# Antibody replacements against an ArsR/SmtB family regulator

Our target is an ArsR/SmtB family metalloregulator from Tissierellales.

Target sequence: MIEKDNIKTFKALSDNNRIKILYLLKEEKSTFKNIESNLELTQPTISHHIKILKEAGLIVEEKQGKYKCYSINKLQVELVGEYIQSLSK

Starting antibody Fv, each chain numbered sequentially: VH: EVQLQESGAELVRPGTSVKMSCKAAGYTFSSYFMGWVKQRPGHGLEWIGDILPKKDYTNYNEKFKGKATLTADTSSSTAYMQLSSLTSEDSALYYCARGGAFFNGPFDYWGQGTLVTVSA VL: DIVMTQSPASLSASVGETVTITCRASENIYSMLTWYQQKQGKSPQLLVYNADTLDEGVPSRFSGSGSGTQFSLKINSLQPEDFGSYYCQHYDFPSSTFGTGTKLEIK

A model of the two together, with the target as the first chain:
Amino acid sequence: MIEKDNIKTFKALSDNNRIKILYLLKEEKSTFKNIESNLELTQPTISHHIKILKEAGLIVEEKQGKYKCYSINKLQVELVGEYIQSLSK
Amino acid sequence: EVQLQESGAELVRPGTSVKMSCKAAGYTFSSYFMGWVKQRPGHGLEWIGDILPKKDYTNYNEKFKGKATLTADTSSSTAYMQLSSLTSEDSALYYCARGGAFFNGPFDYWGQGTLVTVSA
Amino acid sequence: DIVMTQSPASLSASVGETVTITCRASENIYSMLTWYQQKQGKSPQLLVYNADTLDEGVPSRFSGSGSGTQFSLKINSLQPEDFGSYYCQHYDFPSSTFGTGTKLEIK
């Protein structure tokens, strides 16, 4: 059964660039500028993807001085993975 | 039907502790976040923290670290909150509320509240 | 660190009127905003989540809108059962914050 907002998480994972962003953040937290430098995408496009990932709960946003840093929401990713695995049991 | 039944009102003295309960029914207790919310007259609602029982994961509002302790017993489908070093500022109605399976909100089901009165 | 400020703090209105309550976040919270209704002596009830999605069973006279830092809850054609307090909430793992609240009273 899909609870409130659960479908948003799966929709967020259905994009090549958002998967690339998640893999970049898997290694360590990163600034917007570092994400931009690792992808061949415009700033508005990256901002769009960040918004989707953030609203889906897949990433955490933190202030670090005047910059924002992003990291994987490890707990939520783990919970989503367990949900997917439960479908095969 | 999802139901959250909270423990009864508490009349306690300053400097003591109180532990209240929230018994869940009608869903898989351990798989959902459970939040706790404080309400004092004139102060609206304040988020205290939440717990995800299957991960024994807790998360607290900074204002309540050291004040509130959240635990859960999956065998009885019951969440607990303990408040320590009570003062008159802790006199309030305390709600438990169910969050999501992937998120700590929104709160779609609420208990009826536990009234705590701290009085000398 | 996010402060959620509601306005007005209180509002008087008559049955049949349309009212709008606002919630302002001190920082961009995207669309991660929830609205609750609390009738006097009762527990809060979920109305709107994701800024604009009505919870199941909520009458269509309620609508939510906004993103970023400014959000609104609109109630068309007020009914007697709509009077009470309204709270917005931002939830953003690992934290959560309620707004200051708006009391809607019968005129």

Every structure and outcome here is a computed prediction, untested by experiment.

## Heavy Y32L + light D92N

Heavy Tyr32 hydrogen-bonds to target Glu3, and light Asp92 forms a salt bridge with target Lys54. The short version for this mutant: about the same predicted binding. Leucine still touches Glu3, while asparagine only grazes Lys54, so neither polar link seems essential. The starting design remains our reference, the best so far.

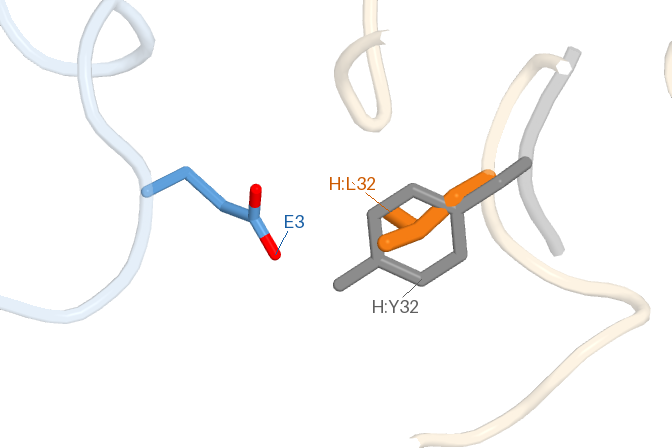
Heavy Y32L beside target Glu3, with the old side chain gray, the new one orange and target residues blue. The close-ups each come from a single predicted structure, whose polar contacts are dashed; only those that persist from model to model count as bonds in the text.

## Heavy K55Y + light M32H + light Y91H

Heavy Lys55 pairs with target Glu78 and Glu82, light Met32 rests on target Lys54 and Glu55, and light Tyr91 hydrogen-bonds to target Asp5. If we introduce these replacements, we expect much looser binding. No reliable pose emerges, though losing a positive charge beside the glutamates is a plausible cost.

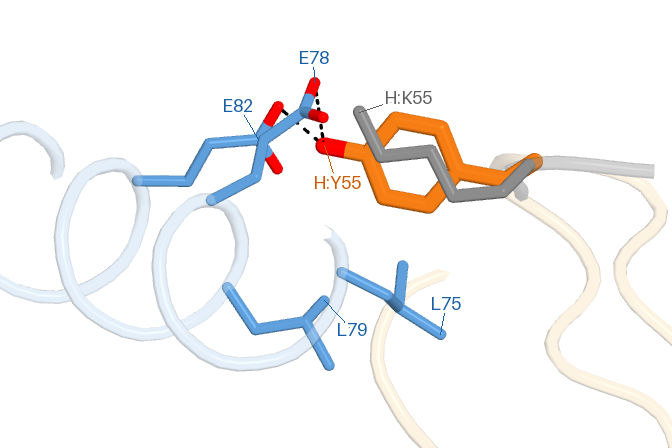
Heavy K55Y with target Leu75, Glu78, Leu79 and Glu82.

## Heavy F102L + heavy F103V + light Y30D

Heavy Phe102 nestles among target Asn6, Phe10, Leu79, Val80 and Tyr83, and heavy Phe103 covers target Ala56 and Gly57. Light Tyr30 lies along target Lys51, Lys54 and Glu55, hydrogen-bonding to Glu61. Change all three, and the predicted hold is far looser. The antibody cannot be placed confidently, perhaps because so much aromatic surface disappears.

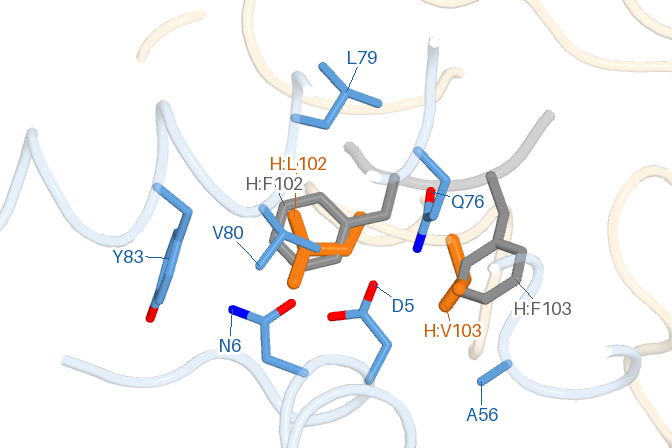
Heavy F102L + F103V with target Ala56, Leu79, Val80 and Tyr83.

## Heavy A101Y + heavy G105R

In CDR-H3, heavy Ala101 brushes target Leu79, and heavy Gly105 has no lasting contact. Evaluating this pair, we get a predicted tighter binder than the reference. Tyr101 reaches target Tyr83, while Arg105 hydrogen-bonds to target Thr9 and the Asp5 backbone. Longer side chains probably fill unused space, though we cannot divide the credit. This mutant becomes the reference.

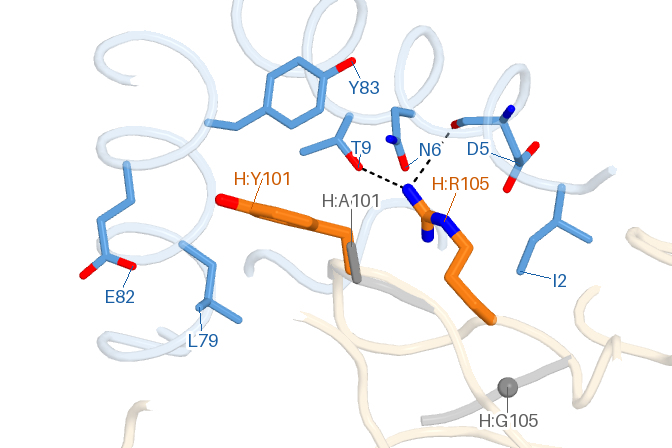
Heavy A101Y + G105R with target Asp5, Thr9, Leu79 and Tyr83.

## Heavy F102Y + heavy D108W + light Y49D

Heavy Phe102 now also touches target Thr9 and Gln76. Heavy Asp108 skims target Met1, and light Tyr49, in the framework, rests against target Asp5. This mutant, set against the reference, is a far weaker binder in the prediction. The pose moves: Tyr102 keeps only Leu79, Trp108 meets Met1, and Asp49 faces Asp5. A hydroxyl in a largely nonpolar pocket and repulsion between aspartates could both hurt.

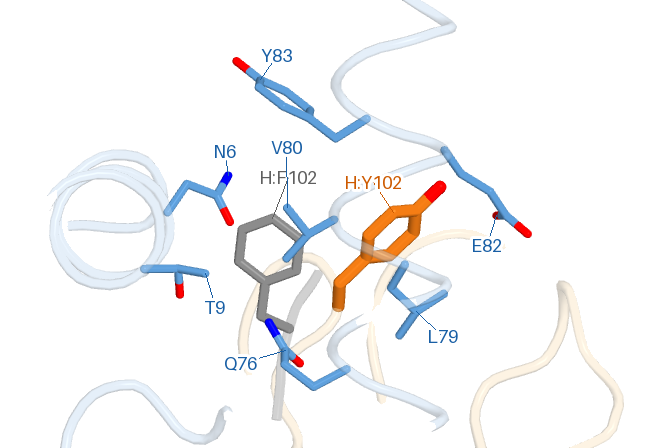
Heavy F102Y with target Thr9, Leu79, Val80 and Tyr83.

## Heavy R98V + heavy F102K + heavy Y109G

Heavy Arg98 has no stable contact in this reference, heavy Phe102 fills its pocket, and heavy Tyr109 grazes target Met1. After these replacements, the antibody is expected to bind much more loosely. Val98 brushes Met1, Gly109 makes no steady contact, and Lys102 merely skims target Gln76. The pocket probably disfavors a buried charge.

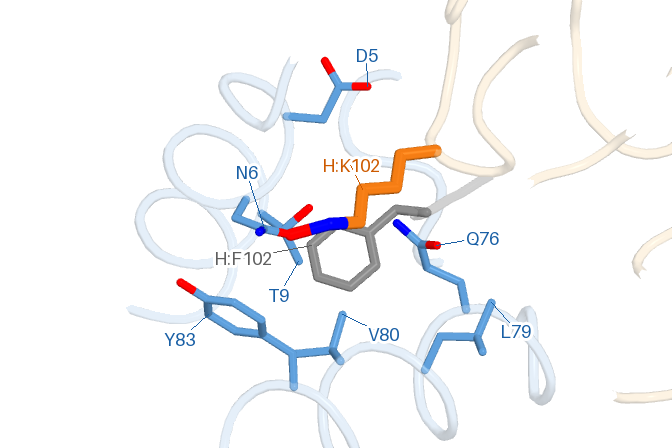
Heavy F102K with target Gln76, Leu79, Val80 and Tyr83.

## Heavy Y57L + heavy R105Y

Heavy Tyr57 leans on target Leu75, and heavy Arg105 bonds to target Asp5 and Thr9. The short version: worse predicted binding. Leu57 keeps Leu75, but Tyr105 only brushes target Lys8. Losing arginine's hydrogen bonds and its charge beside Asp5 is the likelier cause.

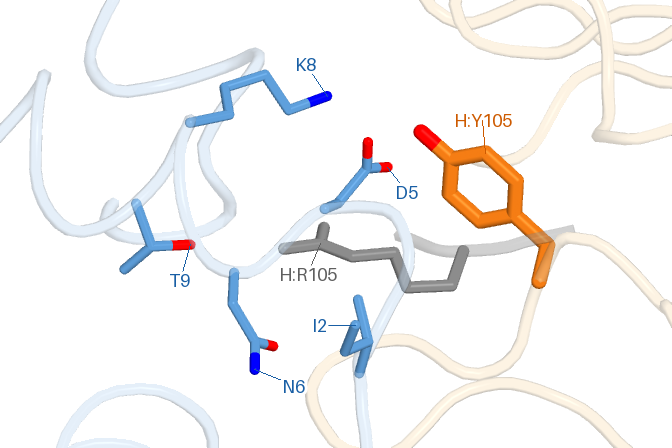
Heavy R105Y with target Asp5, Lys8 and Thr9.

## Heavy Y101A + heavy F102L + light Y30D

Heavy Tyr101 and Phe102 both touch target Tyr83, while light Tyr30 hydrogen-bonds to target Glu61. If we introduce this set, we see looser predicted binding. Ala101 and Leu102 both lose Tyr83, though leucine retains part of the pocket. Asp30 gains a salt bridge to target Lys54 but sits near target Glu55, where repulsion may offset it.

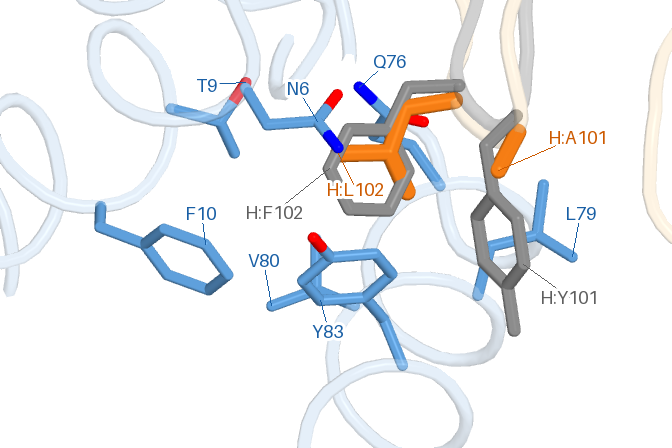
Heavy Y101A + F102L with target Phe10, Leu79, Val80 and Tyr83.

## Light Y30G + light F93R

Light Tyr30 spans target Lys51, Lys54, Glu55 and Glu61, and light Phe93 covers target Val60 and Asn73. Change both, and the modelled hold is far looser. Gly30 offers just a backbone hydrogen bond to Glu55, and Arg93 finds no steady partner. Both rings' packing is gone, which probably explains the drop.

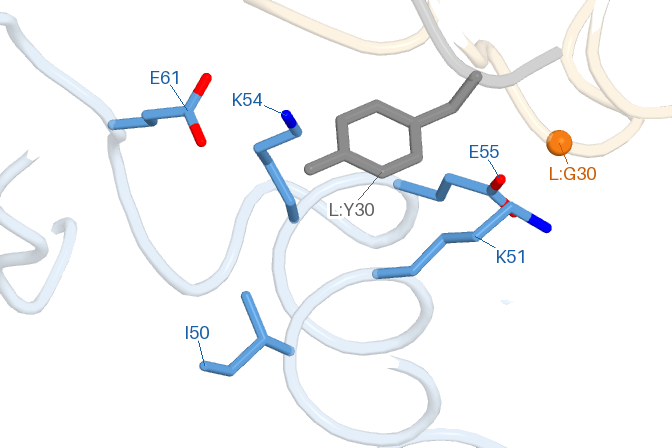
Light Y30G with target Lys51, Lys54, Glu55 and Glu61.

## Heavy G100R + heavy F102H

Heavy Gly100 makes no regular contact, while heavy Phe102 sits against target Phe10, Leu79 and Val80. Evaluating this pair, we get a predicted looser binder. Arg100 forms a salt bridge with target Asp5, but His102 leaves the pocket for Asp5 too. A polar ring seems a poor substitute here.

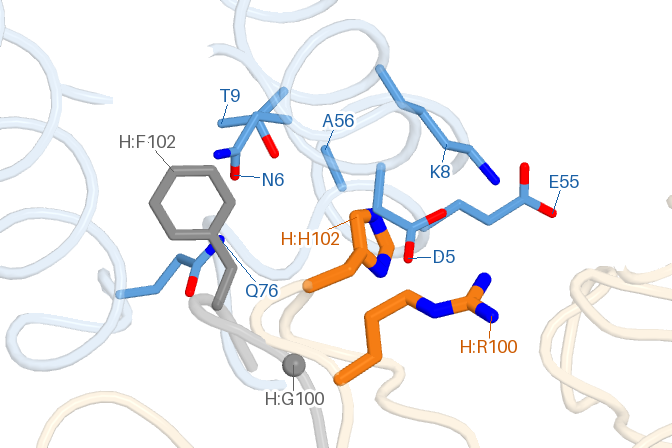
Heavy G100R + F102H with target Asp5, Asn6, Thr9 and Gln76.

## Heavy F33L + heavy Y101F + light Y30R

Heavy Phe33 touches target Leu79, heavy Tyr101 touches target Tyr83, and light Tyr30 bonds to target Glu61. This mutant, set against the reference, is predicted to be a far weaker binder. Without a trustworthy pose, contacts cannot tell us why.

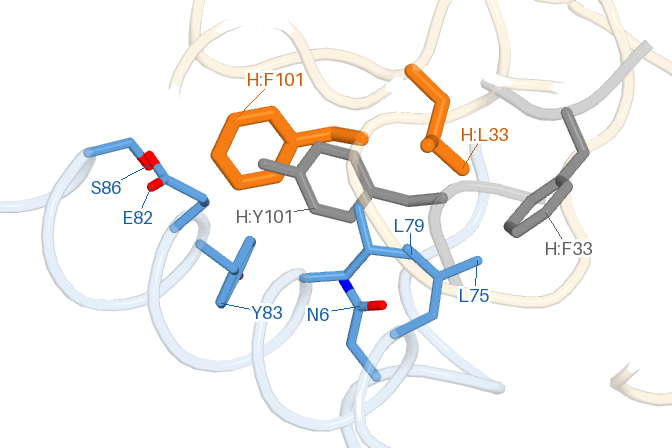
Heavy F33L + Y101F with target Leu75, Leu79 and Tyr83.

## Heavy D108L + light M32I + light S95R

Heavy Asp108 grazes target Met1, light Met32 rests on target Glu55, and light Ser95 has no steady contact. After these replacements, the antibody is predicted to bind more tightly. Leu108 brushes target Glu3, Ile32 keeps Glu55, and Arg95 stays unengaged. Heavy Tyr101 gains target Leu79, but the contacts explain little. All three carry forward into the new reference.

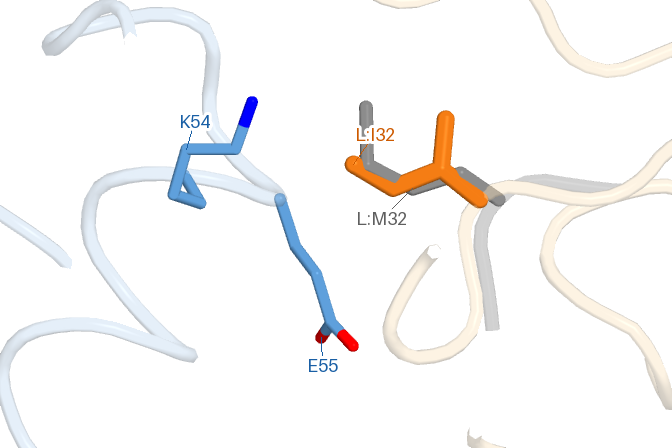
Light M32I with target Lys54 and Glu55.

## Light Y30F + light I32V + light P94L

Light Tyr30 hydrogen-bonds to target Glu61, light Ile32 touches target Glu55, and light Pro94 skims target Val60. The short version: much worse modelled binding. Val32 keeps Glu55 and Leu94 settles against Val60, but Phe30 loses Glu61 and target Lys54. The missing hydroxyl may matter, although removing proline could also reshape CDR-L3.

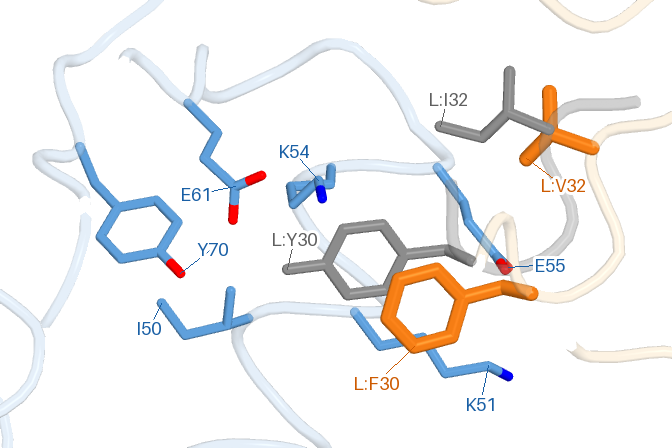
Light Y30F + I32V with target Lys51, Lys54, Glu55 and Glu61.

## Heavy L52F + light S31K

Heavy Leu52 touches target Leu79, and the backbone of light Ser31 hydrogen-bonds to target Glu55. If we introduce this pair, we expect looser binding. Both interactions survive, so the contacts leave the decline unexplained.

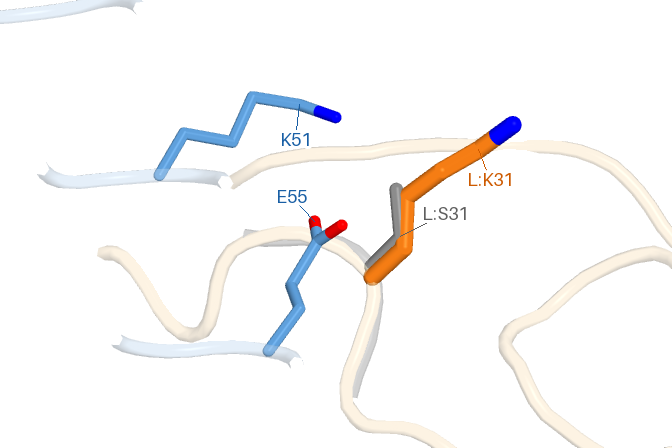
Light S31K with target Lys51 and Glu55.

## Heavy F103W + heavy R105Y + light Y30R

Heavy Phe103 now lies across target Asn73, Leu75, Gln76 and Leu79. Heavy Arg105 bonds to target Thr9, and light Tyr30 to target Glu61. Change all three, and the computed hold is far looser. Trp103 shifts to target Ala56, Tyr105 only grazes target Asp5, and Arg30 trades Glu61 for a salt bridge with target Glu55. That bridge apparently cannot cover the combined losses.

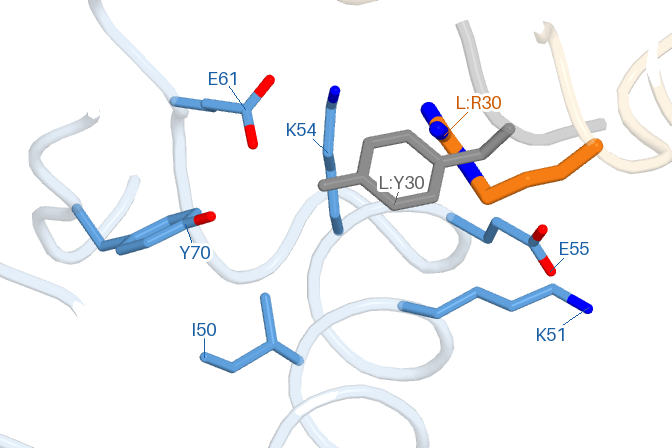
Light Y30R with target Lys51, Lys54, Glu55 and Glu61.

## Heavy F103Y + light Y91R

Heavy Phe103 covers that same patch, its backbone hydrogen-bonding to target Gln76, while light Tyr91 no longer has a steady contact. Evaluating this pair, we get a predicted tighter binder. Yet Tyr103 only brushes Gln76, and Arg91 has no lasting partner. The benefit may be indirect: heavy Phe33 and light Phe93 gain target Leu75, and heavy Tyr101 hydrogen-bonds to the target's Tyr83 backbone. Both replacements stay.

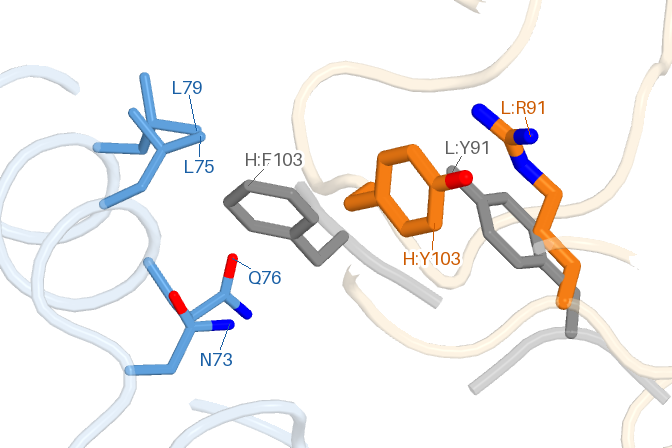
Heavy F103Y + light Y91R with target Asn73, Leu75, Gln76 and Leu79.

## The final design

That last mutant is our best overall, with a confidently modelled interface and far better predicted binding than the start. It carries heavy A101Y + F103Y + G105R + D108L and light M32I + Y91R + S95R.

Final sequence: VH: EVQLQESGAELVRPGTSVKMSCKAAGYTFSSYFMGWVKQRPGHGLEWIGDILPKKDYTNYNEKFKGKATLTADTSSSTAYMQLSSLTSEDSALYYCARGGYFYNRPFLYWGQGTLVTVSA VL: DIVMTQSPASLSASVGETVTITCRASENIYSILTWYQQKQGKSPQLLVYNADTLDEGVPSRFSGSGSGTQFSLKINSLQPEDFGSYYCQHRDFPRSTFGTGTKLEIK

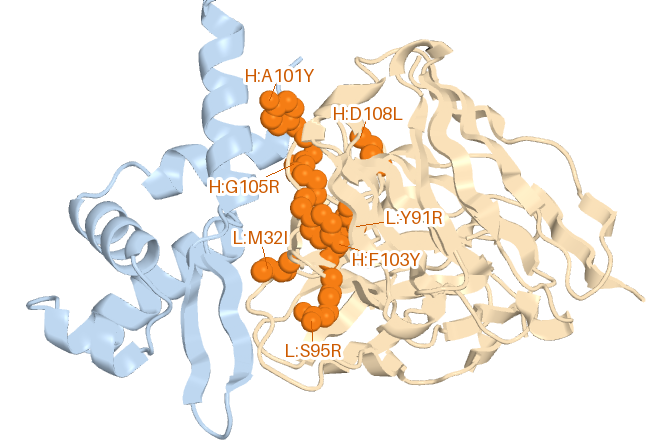
The final complex, with the target pale blue, the antibody pale orange and changed side chains as orange spheres.

## What this target wants

The predictions favor nonpolar and aromatic cover over target Leu75, Leu79, Val80 and Tyr83. Phenylalanine at heavy 102 fills the pocket, supported by heavy Tyr101, Phe33, Leu52 and Tyr57. They also favor light Tyr30, which lies along target Lys51, Lys54 and Glu55 while bonding to Glu61, and light Phe93 over target Val60.

Around those rings, the favored design matches charges: heavy Arg105 to target Asp5, heavy Lys54 and Lys55 to target Glu82, and heavy Lys55 also to target Glu78.

The predictions argue against polar or smaller side chains at heavy 102, replacing light Tyr30, tyrosine at heavy 105, and acids beside target Asp5 or Glu55. Because replacements always come in groups, these single-position lessons remain inferences. Still, trading an anchoring ring for a new salt bridge never improves the predicted binding here.